Scientist: The target is a DNA-binding transcriptional repressor: MATGTVKWFNSTKGFGFIQPDNGGQDVFVHISAVERAGLSTLNEGQKVNYEIEQDRRTGKSSAGSLSKAG

The starting antibody Fv is: VH: QVQLVQSGAEVKKPGSSVKVSCKASGGTSGYVAINWVRQAPGQGLEWMGGILTLLDSTNYAQKFQGRVTITADKSTSTAYMELSSLRSEDTAVYYCAREPLYRSSDKDAIDVWGQGTTVTVSS VL: QSVLTQPPSASGTPGQRVTISCSGSSSIMGRGPINWYQQLPGTAPKLLIYDDNKRPSGVPDRFSGSKSGTSASLAISGLQSEDEADYYCAAWDSRLLATVFGGGIKLTVL

This is the structural model for those sequences.
């Protein structure tokens, strides 16, 4: 479980980015992962817990298992 | 201004692969996607996939899943599209196209296109 | 079978105003902007209209776009022979993270 801060998210576009708290490359997040977490959107500056999910064929990494962090 | 320059035309046999390059010149900051769009002779535009070059994050059209690989080399500002298991219906002009990604939707567009790369698949 | 539907062709005479249409489902047309691309014969496409009705720098103001409900339109006033081209509408599908193009429309200037 990683933690990060939402850099931006646009629900009309269906995606956004999370900046990891421990540094490193920004993590892509799709609206479907946000909806699975019971959220309608993410807001800039919002703290979140997430897991990095990776598609082995494409190398795509994205955030999943999202939850608000306190 | 931004320009995209693609590699030259290719003639390929069925069952082989092709790798097309797309070099960006001109400065840009922020998130940029490089899209790949093909156009078979006499046909319309067909989106194949794209890559956020800064993050190596890719997305592919379902039709091409498993056959297409899109990569980027940030040090040379070059994106690549490789299509495997070629068939005659893959004969097309392949375009790369730049899409700046903004927080808002009001500037969303593919705004610069490469010149196209003709790929001919024949036996 | 494009998700965005365009008539296959249209025609007009120099000086005329013509309108080119694009339609689709509310899930595509109602969620985000429609862009328009011009493709002159033998060339790459070029962005003509973005965000439904905005022109990039260098596009003449005789090109205009609009969207209402499940339909979008590109209007060309003062039609010129160099406007003879294929025109594509395009939309973003936020669920599939994919660009969807219309089938294209060939505009002939008579």
């Amino acid at each position: 479980m990683a933690t990060g801060t939402v850099k931006w998210f646009n629900s009309t576009k269906g995606f956004g980015f999370i900046q990891p708290d421990n540094g490193g490359q920004d993590v892509f997040v799709h609206i479907s992962a946000v909806e699975r977490a019971g959220l309608s959107t993410l807001n800039e500056g919002q703290k979140v817990n997430y897991e990095i999910e990776q598609d082995r064929r494409t190398g795509k990494s994205s955030a999943g298992s999202l939850s608000k962090a306190g | 201004q931004v320009q995209l320059v693609q590699s030259g035309a290719e003639v390929k046999k069925p069952g082989s692969s092709v790798k097309v390059s797309c070099k960006a010149s001109g400065g840009t900051s922020g998130y940029v996607a490089i899209n790949w769009v093909r156009q078979a002779p006499g046909q319309g535009l067909e989106w194949m996939g794209g890559i956020l070059t800064l993050l190596d994050s890719t997305n592919y059209a379902q039709k091409f899943q498993g056959r297409v690989t899109i990569t980027a080399d940030k040090s040379t500002s070059t994106a690549y599209m490789e299509l495997s298991s070629l068939r005659s219906e893959d004969t097309a002009v392949y375009y790369c196209a730049r899409e700046p990604l903004y927080r808002s939707s009001d500037k969303d567009a593919i705004d610069v296109w490469g010149q196209g790369t003709t790929v001919t698949v024949s036996s | 079978q494009s998700v965005l539907t365009q008539p296959p062709s249209a025609s007009g005479t120099p000086g005329q105003r013509v309108t080119i249409s694009c339609s689709g489902s509310s899930s595509i047309m109602g969620r985000g902007p429609i862009n328009w691309y011009q493709q002159l014969p033998g060339t790459a496409p070029k962005l003509l209209i973005y965000d439904d009705n905005k022109r990039p720098s260098g596009v003449p103001d005789r090109f205009s776009g609009s969207k209402s409900g499940t339909s979008a339109s590109l209007a060309i006033s003062g039609l010129q022979s160099e406007d003879e081209a294929d025109y594509y509408c395009a939309a973003w599908d936020s669920r599939l993270l994919a660009t969807v193009f219309g089938g294209g429309i060939k505009l002939t200037v008579l």

Colleague: All structures and binding effects here are computed predictions, so experiments might show something different.

Scientist: Numbering sequentially along each chain, with H: and L: marking the antibody's heavy and light residues, take H:Leu54→Phe with H:Thr58→Ile. Does this variant retain, exceed or fall short of the starting binding?

Colleague: It is predicted to exceed it, and becomes our reference. In CDR-H2, H:Leu54 makes a backbone hydrogen bond with target Gln25, whereas phenylalanine packs against target Phe17. Position 58 only grazes the target either way. Pairing aromatic rings plausibly helps, though the mutations come together.

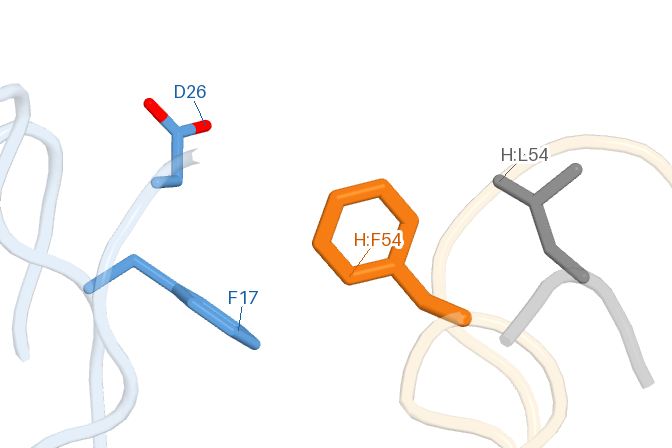
H:Leu54→Phe near target Phe17 and Asp26, with the old side chain gray, the new one orange and target residues blue. Throughout, dashed lines are the polar contacts of just the one model drawn; the text counts only contacts that most of the models share.

Scientist: Building on that reference, is H:Ile58→Arg with L:Leu97→Ile enhancing, neutral or detrimental?

Colleague: Detrimental to predicted affinity. Position 58 loses its faint contact with target Lys60. In CDR-L3, L:Leu97 rests against target Phe28 and His30, while isoleucine meets Phe15 and Phe28. Branching nearer the backbone may fit this patch less well, or arginine may be unwelcome beside a lysine.

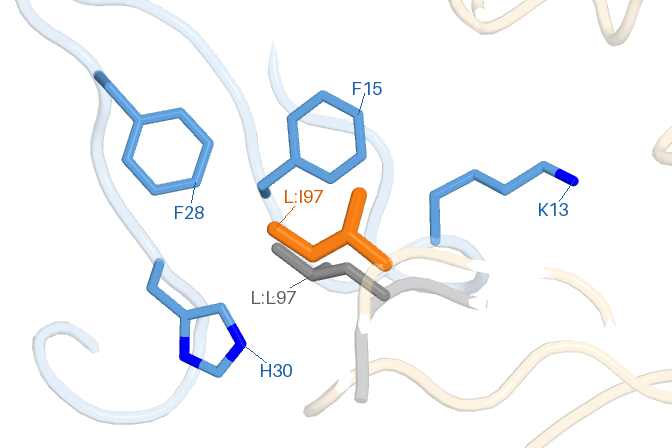
L:Leu97→Ile with target Lys13, Phe15, Phe28 and His30.

Scientist: Is it true that L:Arg31→Gly with L:Arg95→Lys binds more poorly than the reference?

Colleague: Yes, according to the prediction. L:Arg31 in CDR-L1 forms a salt bridge with target Glu35, while glycine merely brushes target Thr12. Position 95 in CDR-L3 stays at the fringe of target His30, so the lost charge pair is the likelier cause.

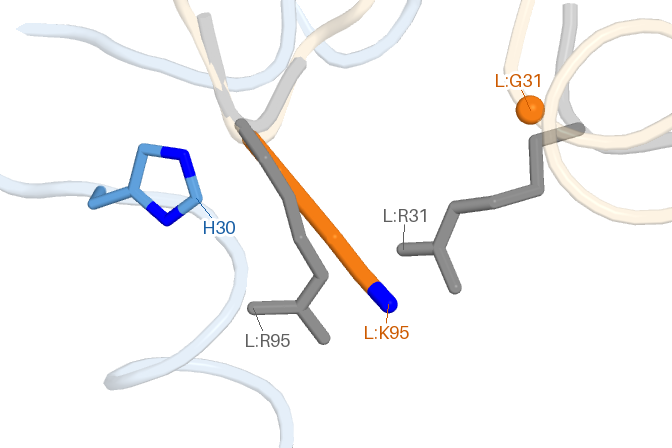
L:Arg31→Gly and L:Arg95→Lys with target His30.

Scientist: Does H:Leu101→Glu with H:Arg103→Thr match, exceed or fall short of the reference?

Colleague: Its predicted binding falls far short. In the reference's CDR-H3, H:Leu101 packs against target Lys13 and Phe15, and H:Arg103 skims target Asn10 and Glu44. The variant cannot be placed reliably, so its contacts are unknown. Putting a charge into a nonpolar contact may contribute.

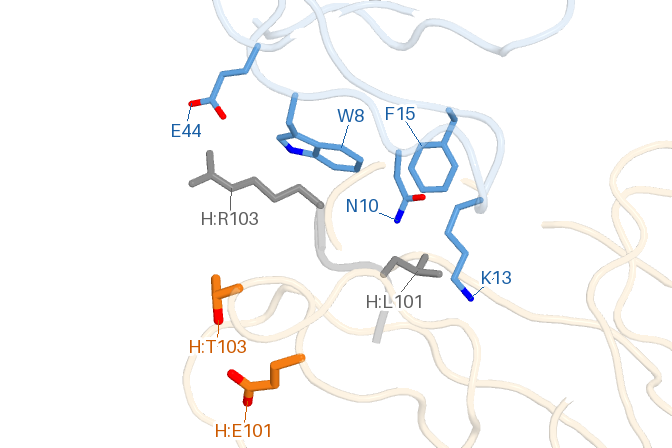
H:Leu101→Glu and H:Arg103→Thr with target Trp8, Asn10, Lys13, Phe15 and Glu44.

Scientist: How would you classify the effect of H:Tyr31→Phe with L:Arg95→Thr?

Colleague: Strongly detrimental in the model. H:Tyr31 in CDR-H1 lies against target Trp8, and L:Arg95 hardly reaches target His30. The mutations remove a hydroxyl and a positive charge, but no dependable structure emerges to show which loss matters.

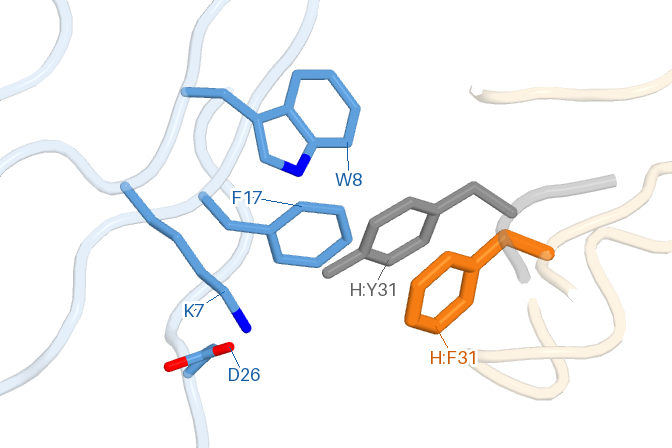
H:Tyr31→Phe with target Lys7, Trp8, Phe17 and Asp26.

Scientist: Would H:Ile58→Phe with L:Leu97→His bind less well than the reference?

Colleague: Yes, it is expected to. H:Phe58 finds no lasting partner. L:His97 gives up leucine's packing against target Phe28 and His30, keeping only a light touch on His30. L:Ser94 also loses its backbone hydrogen bond with that histidine, although H:Tyr31 gains a hydrogen bond to target Asp26. The more polar side chain may cover this aromatic patch poorly.

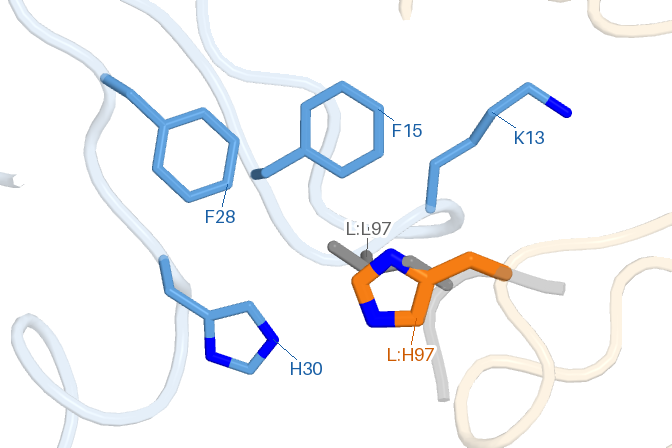
L:Leu97→His with target Lys13, Phe15, Phe28 and His30.

Scientist: Does H:Leu101→Glu with H:Ser105→Asp equal, surpass or trail the reference?

Colleague: It trails in predicted binding. Glutamate keeps leucine's contact with target Phe15, forms a salt bridge with target Lys13 and makes a backbone hydrogen bond with target Asn10. Position 105, also in CDR-H3, has no stable contact either way. These contacts don't explain the loss, though stripping water from a carboxylate could cost more than the bridge repays.

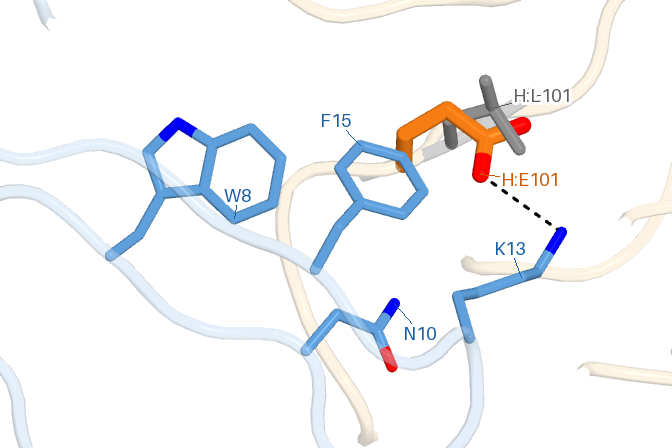
H:Leu101→Glu with target Trp8, Asn10, Lys13 and Phe15.

Scientist: Is H:Tyr31→Trp with H:Ser104→His enhancing, neutral or detrimental?

Colleague: Detrimental, as modelled. Tryptophan spreads across target Lys7, Trp8 and Phe17, where tyrosine packs against Trp8 alone. Neither residue at 104 in CDR-H3 engages the target steadily. The cause is unclear, but broader contact evidently need not improve the prediction.

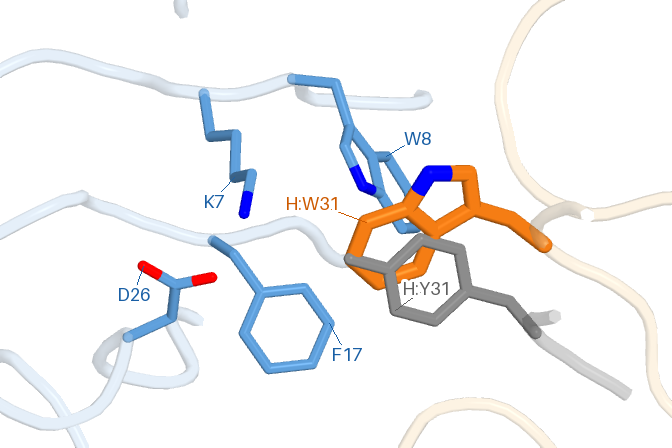
H:Tyr31→Trp with target Lys7, Trp8, Phe17 and Asp26.

Scientist: Is binding poorer with H:Ser57→Thr and H:Ile58→Thr?

Colleague: No, predicted binding is comparable, and the reference stays. Position 57 grazes target Lys60 before and after, while 58 loses its marginal contact there. This edge of CDR-H2 seems tolerant of modest changes, which hints that H:Phe54 contributes more than H:Ile58 to their joint gain.

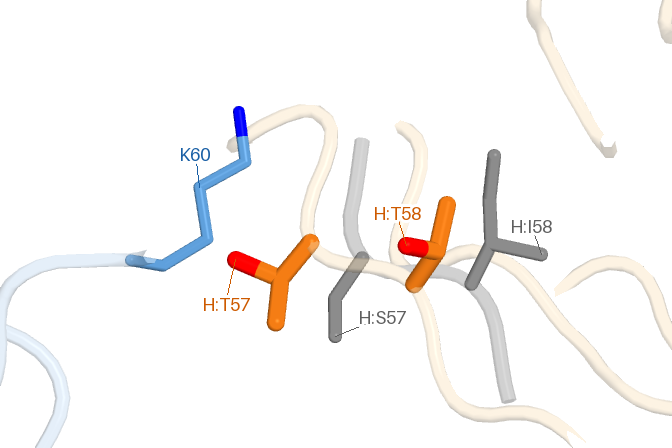
H:Ser57→Thr and H:Ile58→Thr with target Lys60.

Scientist: Does H:Ser104→Gly with L:Trp92→Arg retain, exceed or fall short of the reference's binding?

Colleague: It is predicted to fall far short. H:Ser104 has no regular partner, but L:Trp92 in CDR-L3 packs against target Lys13 and hydrogen-bonds to its backbone. The variant has no trustworthy binding arrangement. Replacing a broad ring with a positive charge beside lysine could both remove packing and add repulsion.

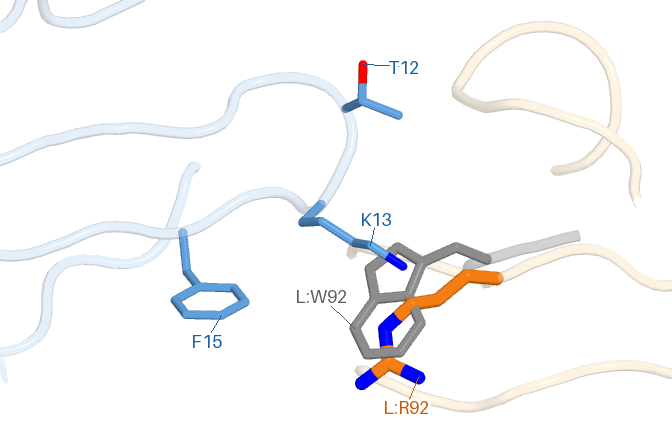
L:Trp92→Arg with target Thr12, Lys13 and Phe15.

Scientist: How would you classify H:Asp108→Lys with L:Gly32→Ser?

Colleague: Enhancing for predicted affinity, so both mutations join the reference. H:Asp108 in CDR-H3 lightly contacts target Asn10, Thr12 and Lys13, while lysine brushes only Asn10. Position 32 in CDR-L1 skims target Thr12 either way.

The antibody also shifts. H:Phe54 gains packing against target Phe15, and L:Trp92 against Thr12. The hydrogen bond from L:Trp92 to the Lys13 backbone disappears, as does the one between L:Ser94 and target His30. The benefit may come from this reseating, which I can't assign to either mutation.

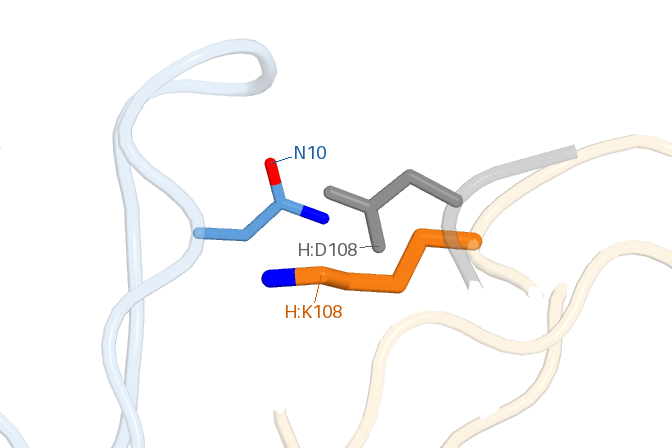
H:Asp108→Lys with target Asn10.

Scientist: Is it true that H:Tyr31→Phe with H:Leu55→Ala binds more poorly than this reference?

Colleague: Yes, far more poorly in the prediction. H:Tyr31 now lies against target Lys7, Trp8 and Phe17 and hydrogen-bonds to Asp26. H:Leu55 in CDR-H2 covers target Phe17 and Phe28, with a backbone hydrogen bond to Lys60. The variant's placement is uncertain, but phenylalanine lacks the bonding hydroxyl and alanine lacks leucine's reach, so both could hurt.

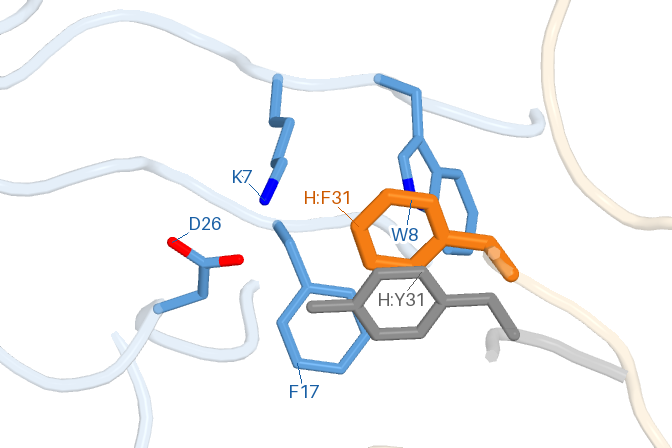
H:Tyr31→Phe with target Lys7, Trp8, Phe17 and Asp26.

Scientist: Does H:Tyr102→Gly with H:Arg103→Gly match, exceed or fall short of the reference?

Colleague: It exceeds it in computed binding and becomes the reference. H:Tyr102 packs against target Trp8, while H:Arg103 has no persistent contact. Both glycines only graze Trp8, so added packing at these positions doesn't explain the gain. Glycine permits backbone angles that other residues resist, and may let CDR-H3 settle better around H:Leu101.

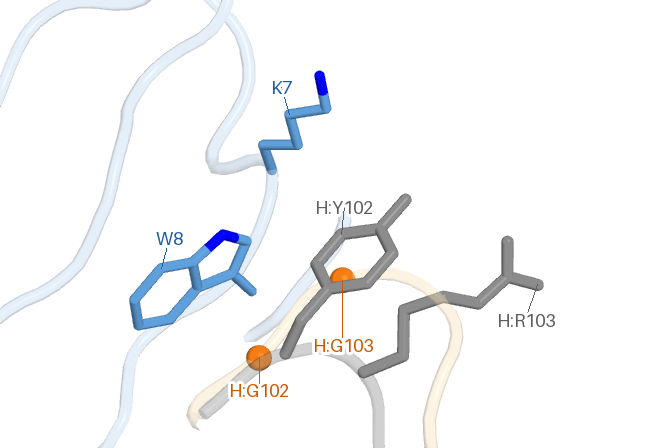
H:Tyr102→Gly and H:Arg103→Gly with target Lys7 and Trp8.

Scientist: Is H:Phe54→Lys with H:Leu101→Phe enhancing, neutral or detrimental?

Colleague: Severely detrimental to modelled affinity. H:Phe54 sits against target Phe15 and Phe17, whereas lysine holds no steady contact. H:Phe101 preserves leucine's packing with target Trp8, Lys13 and Phe15, and its backbone hydrogen bond with Asn10.

The antibody moves, bringing H:Leu52 onto target Trp8 and H:Leu55 onto Lys7 and Trp8, while H:Tyr31 loses target Lys7, Phe17 and Asp26. Exchanging the ring at 54 for a charge looks the likelier cause, though extra bulk at 101 may contribute.

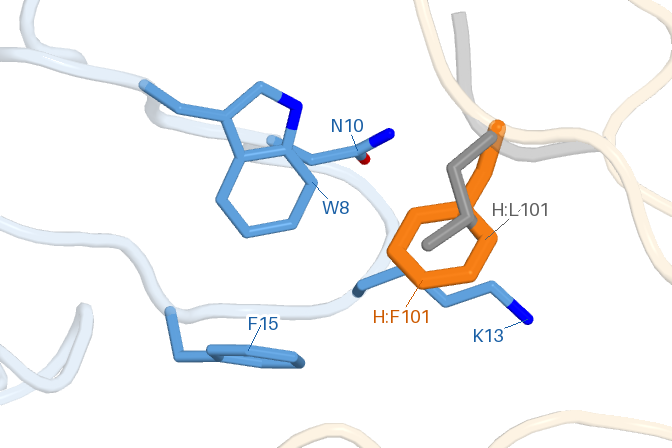
H:Leu101→Phe with target Trp8, Asn10, Lys13 and Phe15.

Scientist: Would H:Leu52→Arg with H:Gly103→His bind less well than the reference?

Colleague: Yes, predicted binding is much weaker. H:Leu52 in CDR-H2 rests on target Phe15, and H:Gly103 just reaches target Trp8. No reliable complex emerges for the variant. A long, charged arginine may disrupt the hydrophobic contact, and histidine may restrict CDR-H3.

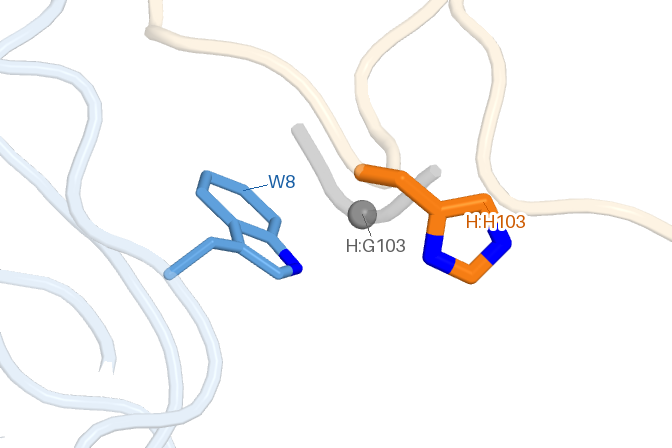
H:Gly103→His with target Trp8.

Scientist: Does H:Gly103→Phe with L:Thr99→Asp equal, surpass or trail the reference?

Colleague: It trails far behind in predicted binding. Both positions start with glancing contacts. Phenylalanine then packs against target Trp8, and the aspartate in CDR-L3 forms a salt bridge with target Lys13. Those apparent gains leave the result unexplained. Perhaps CDR-H3 loses useful flexibility, or the new acid sits unfavorably near H:Glu99, which already pairs with that lysine.

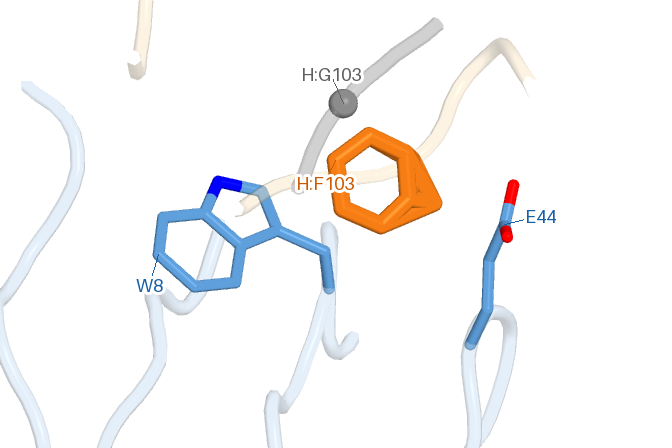
H:Gly103→Phe with target Trp8 and Glu44.

Scientist: Which design ranks highest overall?

Colleague: The one carrying H:Leu54→Phe, H:Thr58→Ile, H:Tyr102→Gly, H:Arg103→Gly, H:Asp108→Lys and L:Gly32→Ser. It has a confidently modelled interface and is predicted to bind far better than the start: VH: QVQLVQSGAEVKKPGSSVKVSCKASGGTSGYVAINWVRQAPGQGLEWMGGILTFLDSINYAQKFQGRVTITADKSTSTAYMELSSLRSEDTAVYYCAREPLGGSSDKKAIDVWGQGTTVTVSS VL: QSVLTQPPSASGTPGQRVTISCSGSSSIMGRSPINWYQQLPGTAPKLLIYDDNKRPSGVPDRFSGSKSGTSASLAISGLQSEDEADYYCAAWDSRLLATVFGGGIKLTVL

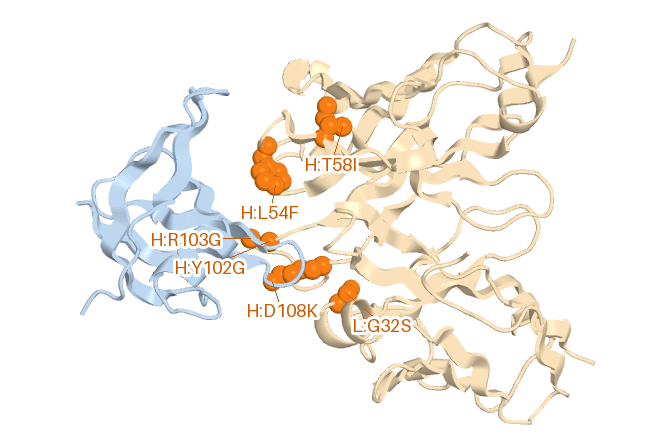
The whole final complex, with the target pale blue, the binder pale orange and side chains that differ from the start as orange spheres.

Scientist: What does this target want from a binder?

Colleague: The predictions favor hydrophobic cover for its aromatic strand residues. H:Leu52, H:Phe54 and H:Leu55 together cover target Phe15, Phe17 and Phe28. H:Leu101 spans target Trp8, Lys13 and Phe15, with a backbone hydrogen bond to Asn10. H:Tyr31 offers a ring for target Lys7, Trp8 and Phe17, plus a hydroxyl for Asp26.

At the target's Thr12 and Lys13 loop, they favor the broad ring of L:Trp92 against both residues, L:Pro33 against the threonine and acidic H:Glu99 opposite the lysine. They also prefer glycines at H:102 and H:103, beside target Trp8.

Variants that put charges at H:52, H:54, H:101 or L:92, shorten H:Leu55, enlarge H:Gly103, or replace H:Tyr31, L:Arg31 or L:Leu97 all have weaker predicted binding. These are changes to avoid, though each comes with a second mutation that may share the blame. An added salt bridge or aromatic contact is no guarantee of a better predicted fit.